# Designing a minibinder against a NarL/FixJ family response regulator

The target, a DNA-binding response regulator of the NarL/FixJ family from Nitrosospira briensis, has this sequence: MTEESIVRIMIVDDLPIVIHGLRQVLEATPTFSVVAEAGNAEEARFHVKNRKIDLVIMDIRLQSSTNGIELTKEFSAGIENPAILIFSDEKHVEFVRRALRAGARGYLLKGSDIGKIRSAIGIVMEGSIYLDVKLPRPTQQELDPLTPTEEKVLRLISEWKTTKQLAFELELAESTVKTHKRNIMSKLYLSGSHELEREAIGRYGNPDDRGGR

The starting design is a 72-residue minibinder: MSSELEEVARRIKDKIPKSISVRLEKDDDGLYVAIFEYEEKGKRRTMVVVNDDVDYFESTVEFALEVIAELQ

Structure prediction before any mutation:
């Protein structure tokens, strides 16, 4: 990035309040311009195709069949692609590894201040990879097993139950069921409902569903 | 002397492949910084690791070495 260049930024996040807050923070820096916002993978693809974008700030969890890591891999393919900076709540080392393997040029946790975000963008736009994460040693990383309720939720997902059906069968509010789904995805390092469904089917699915003849 | 960084450097010395150049610094704000230079599929690359905690810094440096090896 030259000293007078504008960095053209797209924000990809499924929460409008996050997009709005990031836009306000980023545009306080005169050399940053948020030129696109996307709430899902389809919108992100449209903007990348139709706009000049230098940098994408990418959330991992999207309400799409394609998660942010998969989208990072998609955008990183090709010759003149935008740099991808992950901005996520996900702290586990496997998310960081998957993001970097997918071609991400940086990884920041949500909660980083504007100074860190500005520094990360500067370093990434100079062609470097930027990591500001706190990763415990491998021997300190323990499995966080599913609770009995979470196992029930995952099993019922393998049976193609909707959130409403899960709530009814478990005698829980739908919001509580959604919380369980989020916790399961965090514990199993899954970044979207499509991965969650695949995992459920893989664990509990009928043998006839495993791609027979 | 930055004795914390010298201990980190000593502990990682034998873990650094010859293909990777690593420089460790502590800036005036107390942040630990590691700068990696390496070749990835014919291209010169740089990775920067930043951390305010020396123990997490060391483990994140070790993680970075593993990832760079996979990317090369």
């Amino acid at each position: 990035m030259t000293e007078e260049s504008i960095v053209r930024i797209m924000i990809v996040d499924d929460l409008p309040i996050v997009i709005h807050g990031l836009r306000q923070v980023l545009e306080a820096t005169p050399t940053f311009s948020v030129v696109a916002e996307a709430g899902n993978a389809e919108e992100a693809r449209f903007h990348v195709k139709n706009r000049k974008i230098d940098l994408v700030i990418m959330d991992i969890r999207l309400q799409s069949s394609t998660n942010g890591i998969e989208l990072t891999k998609e955008f990183s393919a090709g010759i003149e692609n935008p740099a991808i900076l992950i901005f996520s709540d996900e702290k586990h080392v496997e998310f960081v590894r998957r993001a970097l393997r997918a071609g991400a040029r940086g990884y920041l946790l949500k909660g980083s201040d504007i100074g860190k975000i500005r520094s990360a963008i500067g370093i990434v736009m100079e062609g470097s990879i930027y990591l500001d994460v706190k990763l415990p040693r491998p021997t300190q990383q323990e499995l966080d097993p599913l609770t009995p309720t979470e196992e029930k939720v995952l099993r019922l997902i393998s049976e193609w139950k909707t959130t409403k059906q899960l709530a009814f069968e478990l005698e829980l509010a739908e919001s509580t069921v959604k919380t369980h789904k989020r916790n399961i995805m965090s514990k199993l390092y899954l970044s979207g409902s499509h991965e969650l469904e695949r995992e459920a089917i893989g664990r509990y699915g009928n043998p006839d569903d495993r791609g027979g003849r | 002397m930055s004795s914390e960084l010298e201990e980190v450097a000593r502990r990682i010395k034998d873990k650094i492949p010859k293909s990777i150049s690593v420089r460790l610094e502590k800036d005036d704000d107390g942040l630990y910084v590691a700068i990696f230079e390496y070749e990835e599929k014919g291209k010169r690359r740089t990775m920067v690791v930043v951390n305010d905690d020396v123990d997490y810094f060391e483990s994140t440096v070790e993680f970075a070495l593993e990832v760079i090896a996979e990317l090369q």

The site combines a strand edge (target Ile129 to Asp132), the loop after it (target Val133 to Arg137) and a helical face where hydrophobic target residues Val93, Val96 and Leu100 lie beside Arg97 and Arg101. The binder's third strand pairs with the strand edge, while its second helix covers the loop and helical face.

All structures and changes in binding described here come from computation, not experiment. Each round makes substitutions in the parent sequence, the best binder so far, and is judged against it.

## The paired strands and their surroundings

Round 1 tries p.Arg45Glu + p.Val50Trp, which is predicted to be strongly deleterious. On the binder's third strand, Glu45 turns a like-charge approach to target Arg105 into a salt bridge. Trp50, like valine, rests against target Tyr130 and keeps its backbone hydrogen bond with target Leu131. These contacts do not explain the loss; the indole may be too bulky, but neither substitution is tested alone.

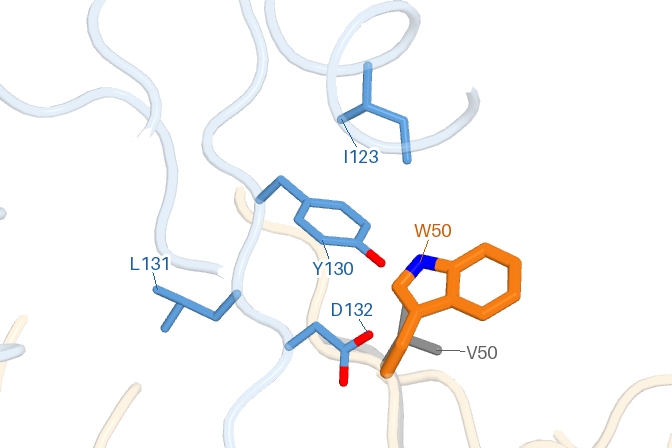
Binder p.Val50Trp, with the old side chain gray, the new one orange, and target Ile123, Tyr130, Leu131 and Asp132 blue. The close-ups each come from a single predicted structure, whose polar contacts are dashed; the description keeps to bonds found in a majority of the models.

In round 2, p.Ser59Asn ranks higher. Serine at this position in the binder's second helix hydrogen-bonds to the backbone of target Leu135 and touches target Arg137. Asparagine does the same and also reaches target Pro136, so the longer polar side chain probably fits the loop more closely. The variant becomes the parent sequence.

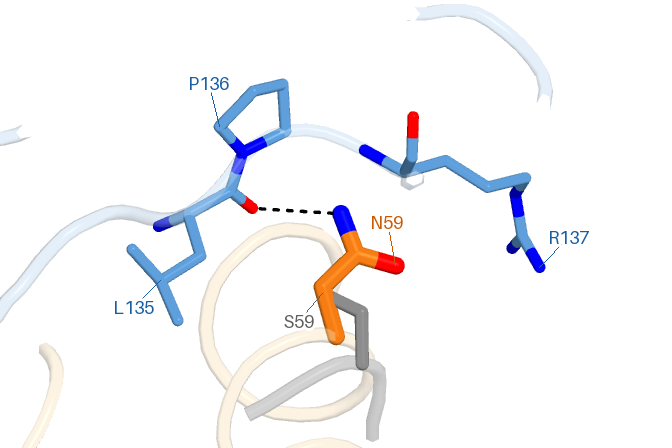
Binder p.Ser59Asn beside target Leu135, Pro136 and Arg137.

Round 3 combines p.Asn51Trp + p.Phe63Ile and is expected to hurt greatly. Binder Phe63, on the second helix, spans target Val93, Val96, Arg97, Leu100, Leu131 and Leu135, whereas isoleucine reaches only Val93 and Leu135. On the third strand, Trp51 merely grazes target Val133, losing the hydrogen bond that asparagine makes to its backbone. Binder Thr60 loses its bond to Val133 too. Either substitution could be responsible.

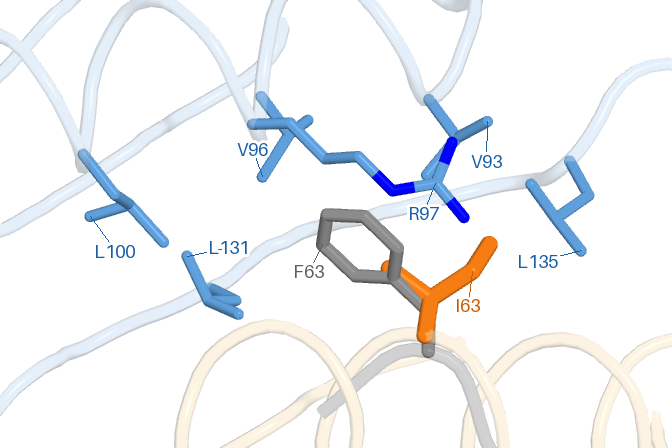
Binder p.Phe63Ile among target Val93, Val96, Arg97, Leu100, Leu131 and Leu135.

The substitution in round 4, p.Val49Asn, is predicted to be harmful. Both residues lie against target Leu131 from the third strand, so no contact is lost. A likely cost is that the amide gives up water to sit beside a leucine side chain that cannot hydrogen-bond with it.

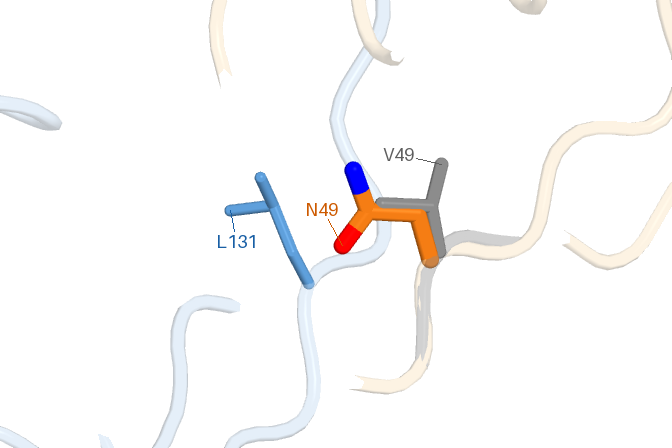
Binder p.Val49Asn next to target Leu131.

Round 5 makes p.Asn51Asp, which is predicted to be neutral. Binder residues 51 and 60 lose their hydrogen bonds to the backbone of target Val133, but Asp51 settles against target Lys134 in a salt bridge. The exchange appears even, and the parent sequence keeps Asn51.

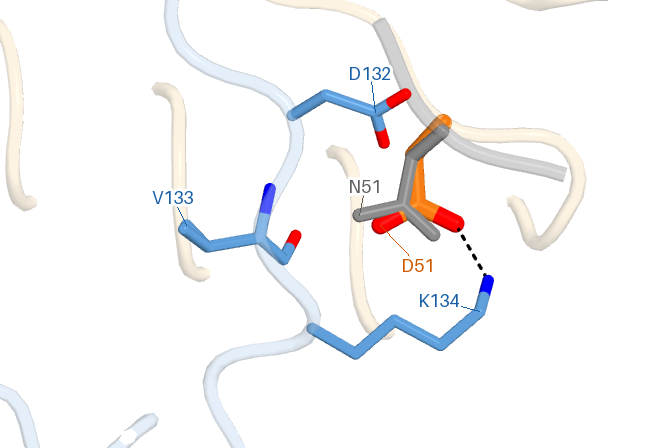
Binder p.Asn51Asp with target Asp132, Val133 and Lys134.

## The sheet behind the interface

In round 6, p.Lys26Ile ranks level with the parent sequence and is not kept. This first-strand position has no stable contact with the target as either residue. Binder Met47 gains a contact with target Leu131, without evident benefit.

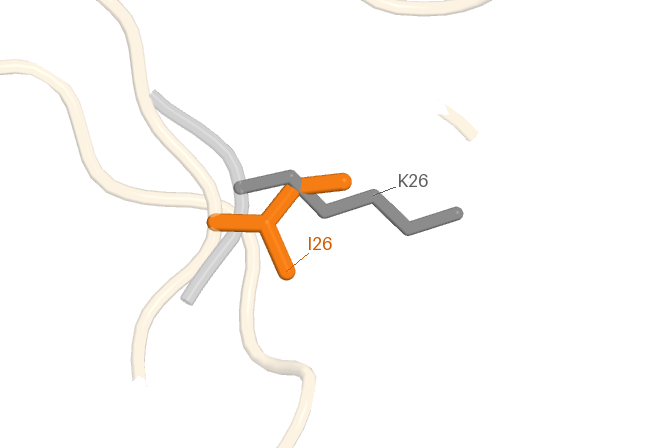
Binder p.Lys26Ile, with no target residue near enough to draw.

Round 7, p.Ile35Val, is predicted to be harmless. Neither side chain engages the target from this second-strand position, which may be why removing a methyl group matters little. The parent sequence retains Ile35.

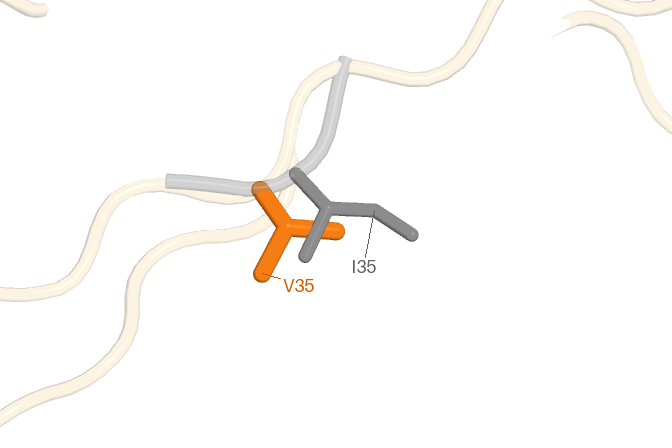
Binder p.Ile35Val, with no target residue within drawing range.

## The target loop and helical face

Round 8 pairs p.Asp52Gly + p.Tyr56Arg and ranks lower. Glycine removes the salt bridge between a binder loop and target Lys134. On the second helix, Tyr56 lies along target Lys134, Leu135 and Pro136; arginine instead bonds to the Leu135 backbone and puts its positive charge against target Arg137. New salt bridges form elsewhere, but binder Asn51, Asn59 and Thr60 lose their hydrogen bonds to the target backbone, suggesting a poorer fit along the whole loop.

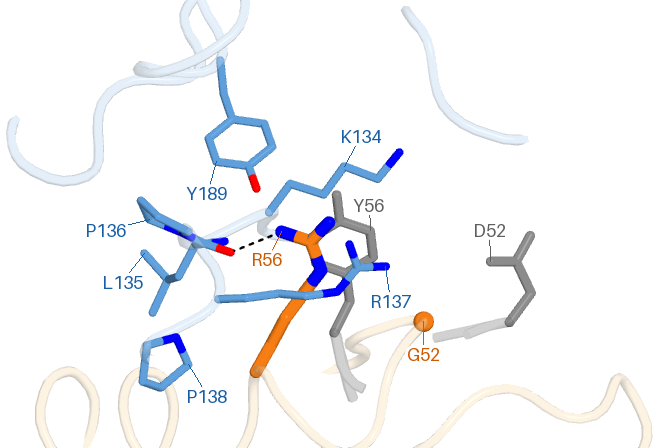
Binder p.Asp52Gly + p.Tyr56Arg with target Lys134 through Pro138 and Tyr189.

For round 9, p.Phe63Ser + p.Glu70Asp is predicted to be deleterious. Asp70, further along the second helix, preserves glutamate's salt bridges with target Arg97 and Arg101. Ser63, however, only brushes target Val93 and Leu135. Loss of the ring's hydrophobic coverage is the likelier cause, although the pair does not isolate it.

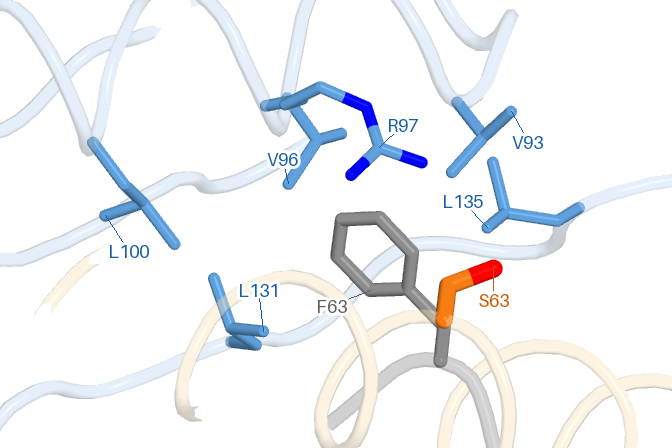
Binder p.Phe63Ser facing target Val93, Val96, Arg97, Leu100, Leu131 and Leu135.

Round 10 tests p.Tyr56Phe, which is expected neither to help nor to hurt. Phenylalanine covers target Lys134, Leu135 and Pro136 just as tyrosine does, implying that the hydroxyl contributes little. Tyr56 stays in the parent sequence.

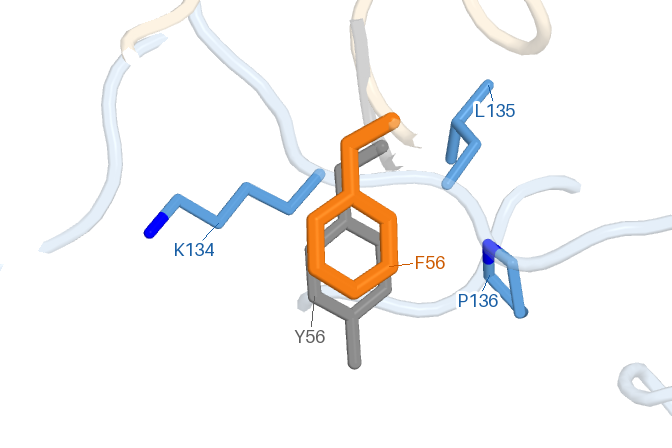
Binder p.Tyr56Phe along target Lys134, Leu135 and Pro136.

## The rim and the hydrophobic patch

Round 11 introduces p.Leu31Asp + p.Leu71Trp and is predicted to be beneficial. On the binder's second strand, Leu31 has no lasting target contact, while aspartate forms a salt bridge with target Lys116. Near the end of the second helix, Leu71 scarcely reaches target Ile129, while the larger tryptophan rests against it. Binder Met47 also picks up target Leu131. Charge pairing, added packing or both may account for the gain, and both substitutions join Asn59 in the parent sequence.

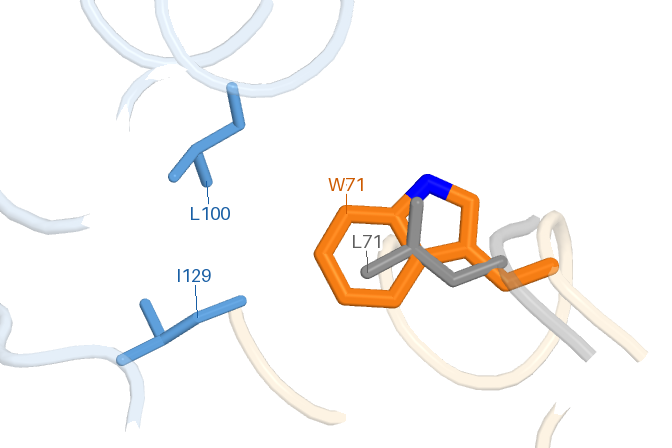
Binder p.Leu71Trp near target Leu100 and Ile129.

In round 12, p.Asp31Trp + p.Phe63Glu is expected to hurt. Trp31 trades its salt bridge for packing against target Asp113, Lys116 and Asp132, while binder Asp27 and Asp29 take over pairing with Lys116. Glu63 forms a salt bridge with target Arg97 but abandons target Val96, Leu100 and Leu131. The new charge pairs may not repay the cost of a carboxylate on a hydrophobic patch.

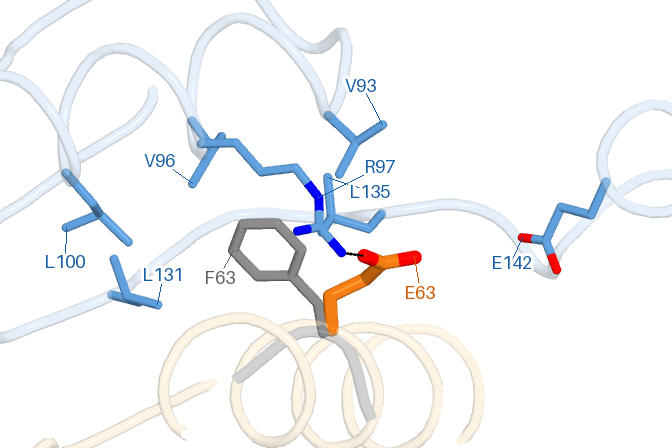
Binder p.Phe63Glu with target Val93, Val96, Arg97, Leu100, Leu131, Leu135 and Glu142.

## The third strand and the adjoining helix

Round 13, p.Asn51Leu, ranks far lower. Leucine is close to asparagine in size but cannot make its side-chain hydrogen bond to the backbone of target Val133, and it finds no stable contact instead. Binder Asn59 also loses touch with target Arg137. Binder Thr60 loses its bond to Val133, but that happens with the neutral Asp51 as well. The comparison suggests that position 51 needs a polar interaction of its own with the loop.

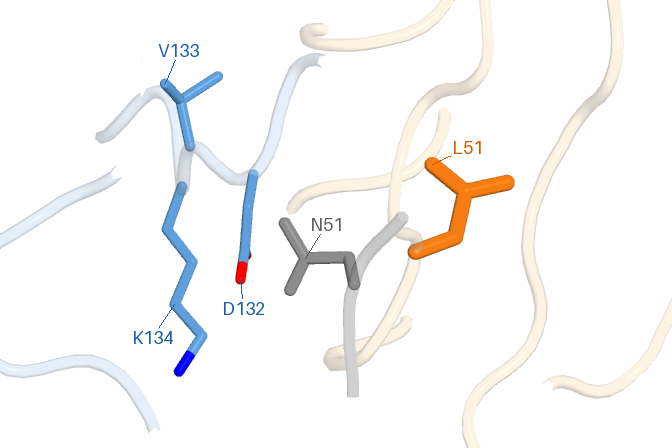
Binder p.Asn51Leu beside target Asp132, Val133 and Lys134.

Round 14 joins p.Thr46Ser + p.Asn51Asp and is predicted to be neutral. Ser46 replaces threonine's packing against target Ser128 with a hydrogen bond and keeps its backbone pairing with target Ile129. Asp51 again exchanges the bond to target Val133 for a salt bridge with target Lys134, here near the like charge of target Asp132. Neither substitution is carried forward.

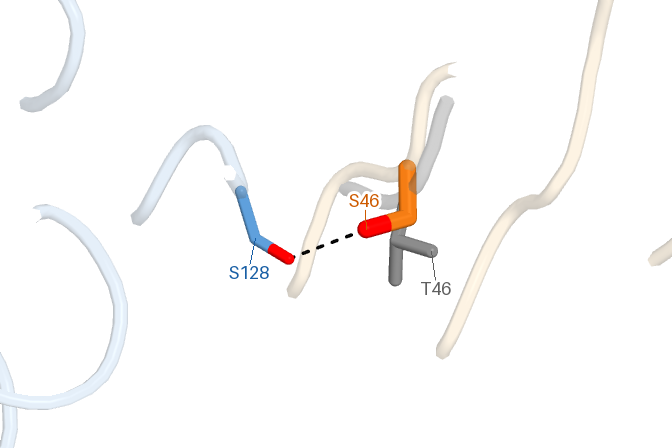
Binder p.Thr46Ser next to target Ser128.

In round 15, p.Val50Glu + p.Phe63Ala is predicted to be very harmful. Glu50 keeps valine's contacts and adds a hydrogen bond to target Tyr130, but brings negative charge close to target Asp132. Ala63 only skims target Val93 and Leu135, and binder Val48 loses contact with target Ile123. Repulsion and lost hydrophobic packing plausibly both contribute.

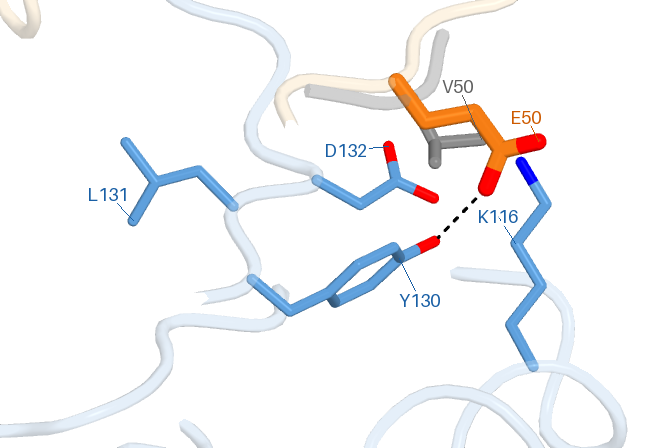
Binder p.Val50Glu with target Lys116, Tyr130, Leu131 and Asp132.

The pair in round 16, p.Asp52Met + p.Thr60Glu, ranks much lower. Methionine forfeits the salt bridge with target Lys134 and gains no steady partner. On the second helix, threonine's hydrogen bond to the backbone of target Val133 gives way to one from glutamate to the Lys134 backbone. Glu60 also presses against target Val133 and Leu135, probably poor neighbors for a charge. The two effects cannot be separated.

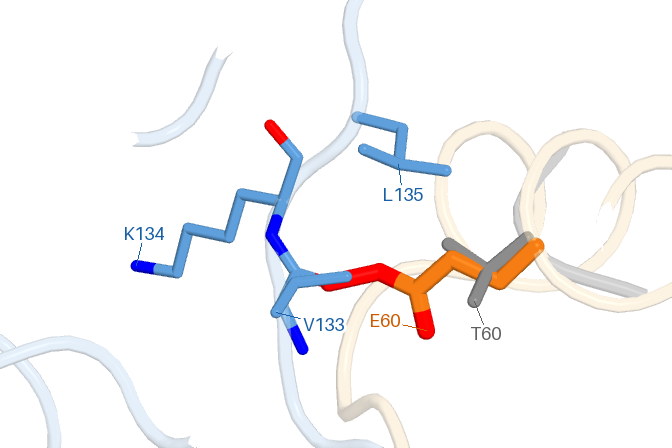
Binder p.Thr60Glu against target Val133, Lys134 and Leu135.

Round 17 applies p.Asn51Asp alone to the current parent sequence, and it ranks about the same. The salt bridge with target Lys134 again seems to offset the lost hydrogen bonds to target Val133, even though binder Val67 also slips away from target Leu100. Asn51 is retained.

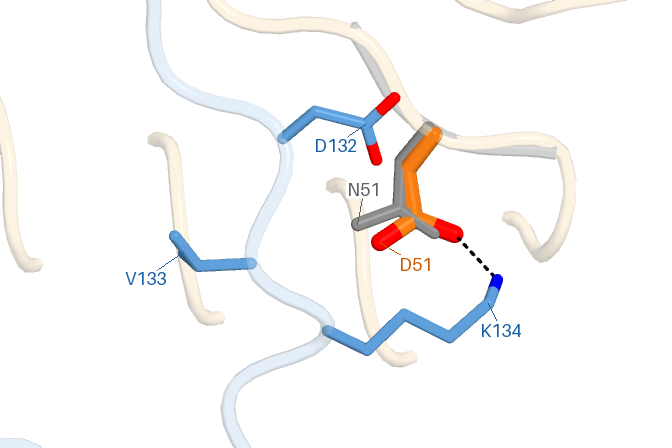
Binder p.Asn51Asp near target Asp132, Val133 and Lys134.

With p.Val48Ala + p.Phe63Gln, round 18 is predicted to be strongly deleterious. Ala48 maintains backbone pairing with target Ile129 and Leu131 but no longer reaches target Ile123. Of the phenylalanine's target partners, Gln63 keeps only Val93 and Leu135. Binder Val67 and Trp71 gain contacts on the helical face, apparently too little to replace the lost packing.

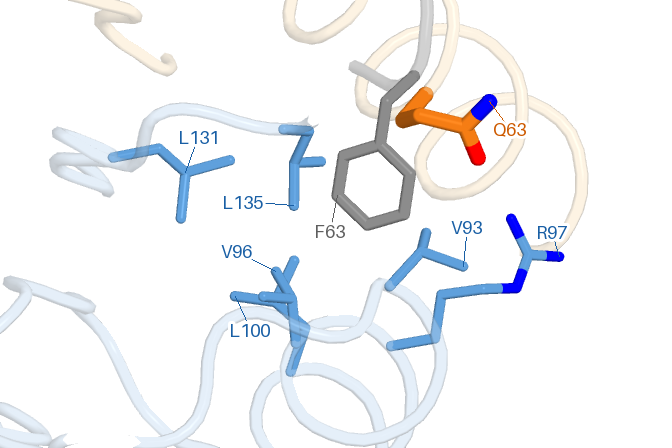
Binder p.Phe63Gln among target Val93, Val96, Arg97, Leu100, Leu131 and Leu135.

## The whole interface

The best design carries p.Leu31Asp + p.Ser59Asn + p.Leu71Trp. It ranks far higher than the starting design, and its interface is predicted with confidence.

Its sequence is: MSSELEEVARRIKDKIPKSISVRLEKDDDGDYVAIFEYEEKGKRRTMVVVNDDVDYFENTVEFALEVIAEWQ

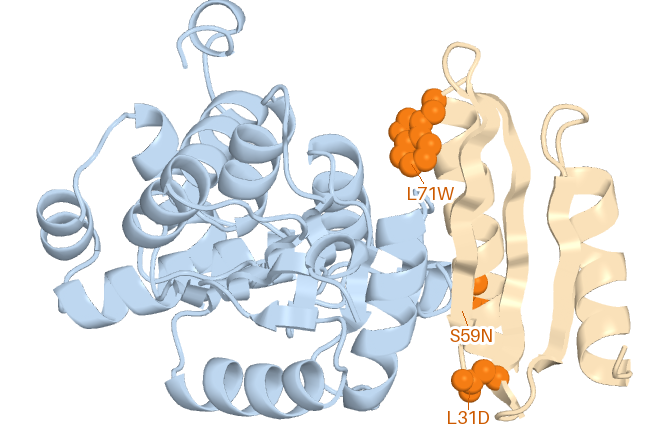
The final complex, with the target pale blue, the binder pale orange and the side chains that differ from the start as orange spheres.

The predictions favor a binder strand paired with target Ile129 and Leu131 through the backbone of positions 46, 48 and 50, with compact hydrophobic side chains at 48 to 50. On the binder helix, they favor Phe63 across the target's hydrophobic patch. Every replacement tried there covers less of it and ranks lower, though always alongside another substitution.

Along the target loop, the preferred binder has asparagine or aspartate at 51, aspartate at 52, tyrosine or phenylalanine at 56, asparagine at 59 and threonine at 60. At the rim, it keeps acidic residues at 66 and 70 facing the arginines of the target helix. It also places Asp31 by target Lys116 and Trp71 on target Ile129, additions supported only as a pair.

The predictions most directly disfavor a hydrophobic residue at binder position 51 and a polar one at 49. Combined substitutions also argue against shrinking 48, adding bulk or charge at 50, removing the acid at 52, placing charge at 56 or 60, and giving up the ring at 63, even when a new salt bridge comes in exchange.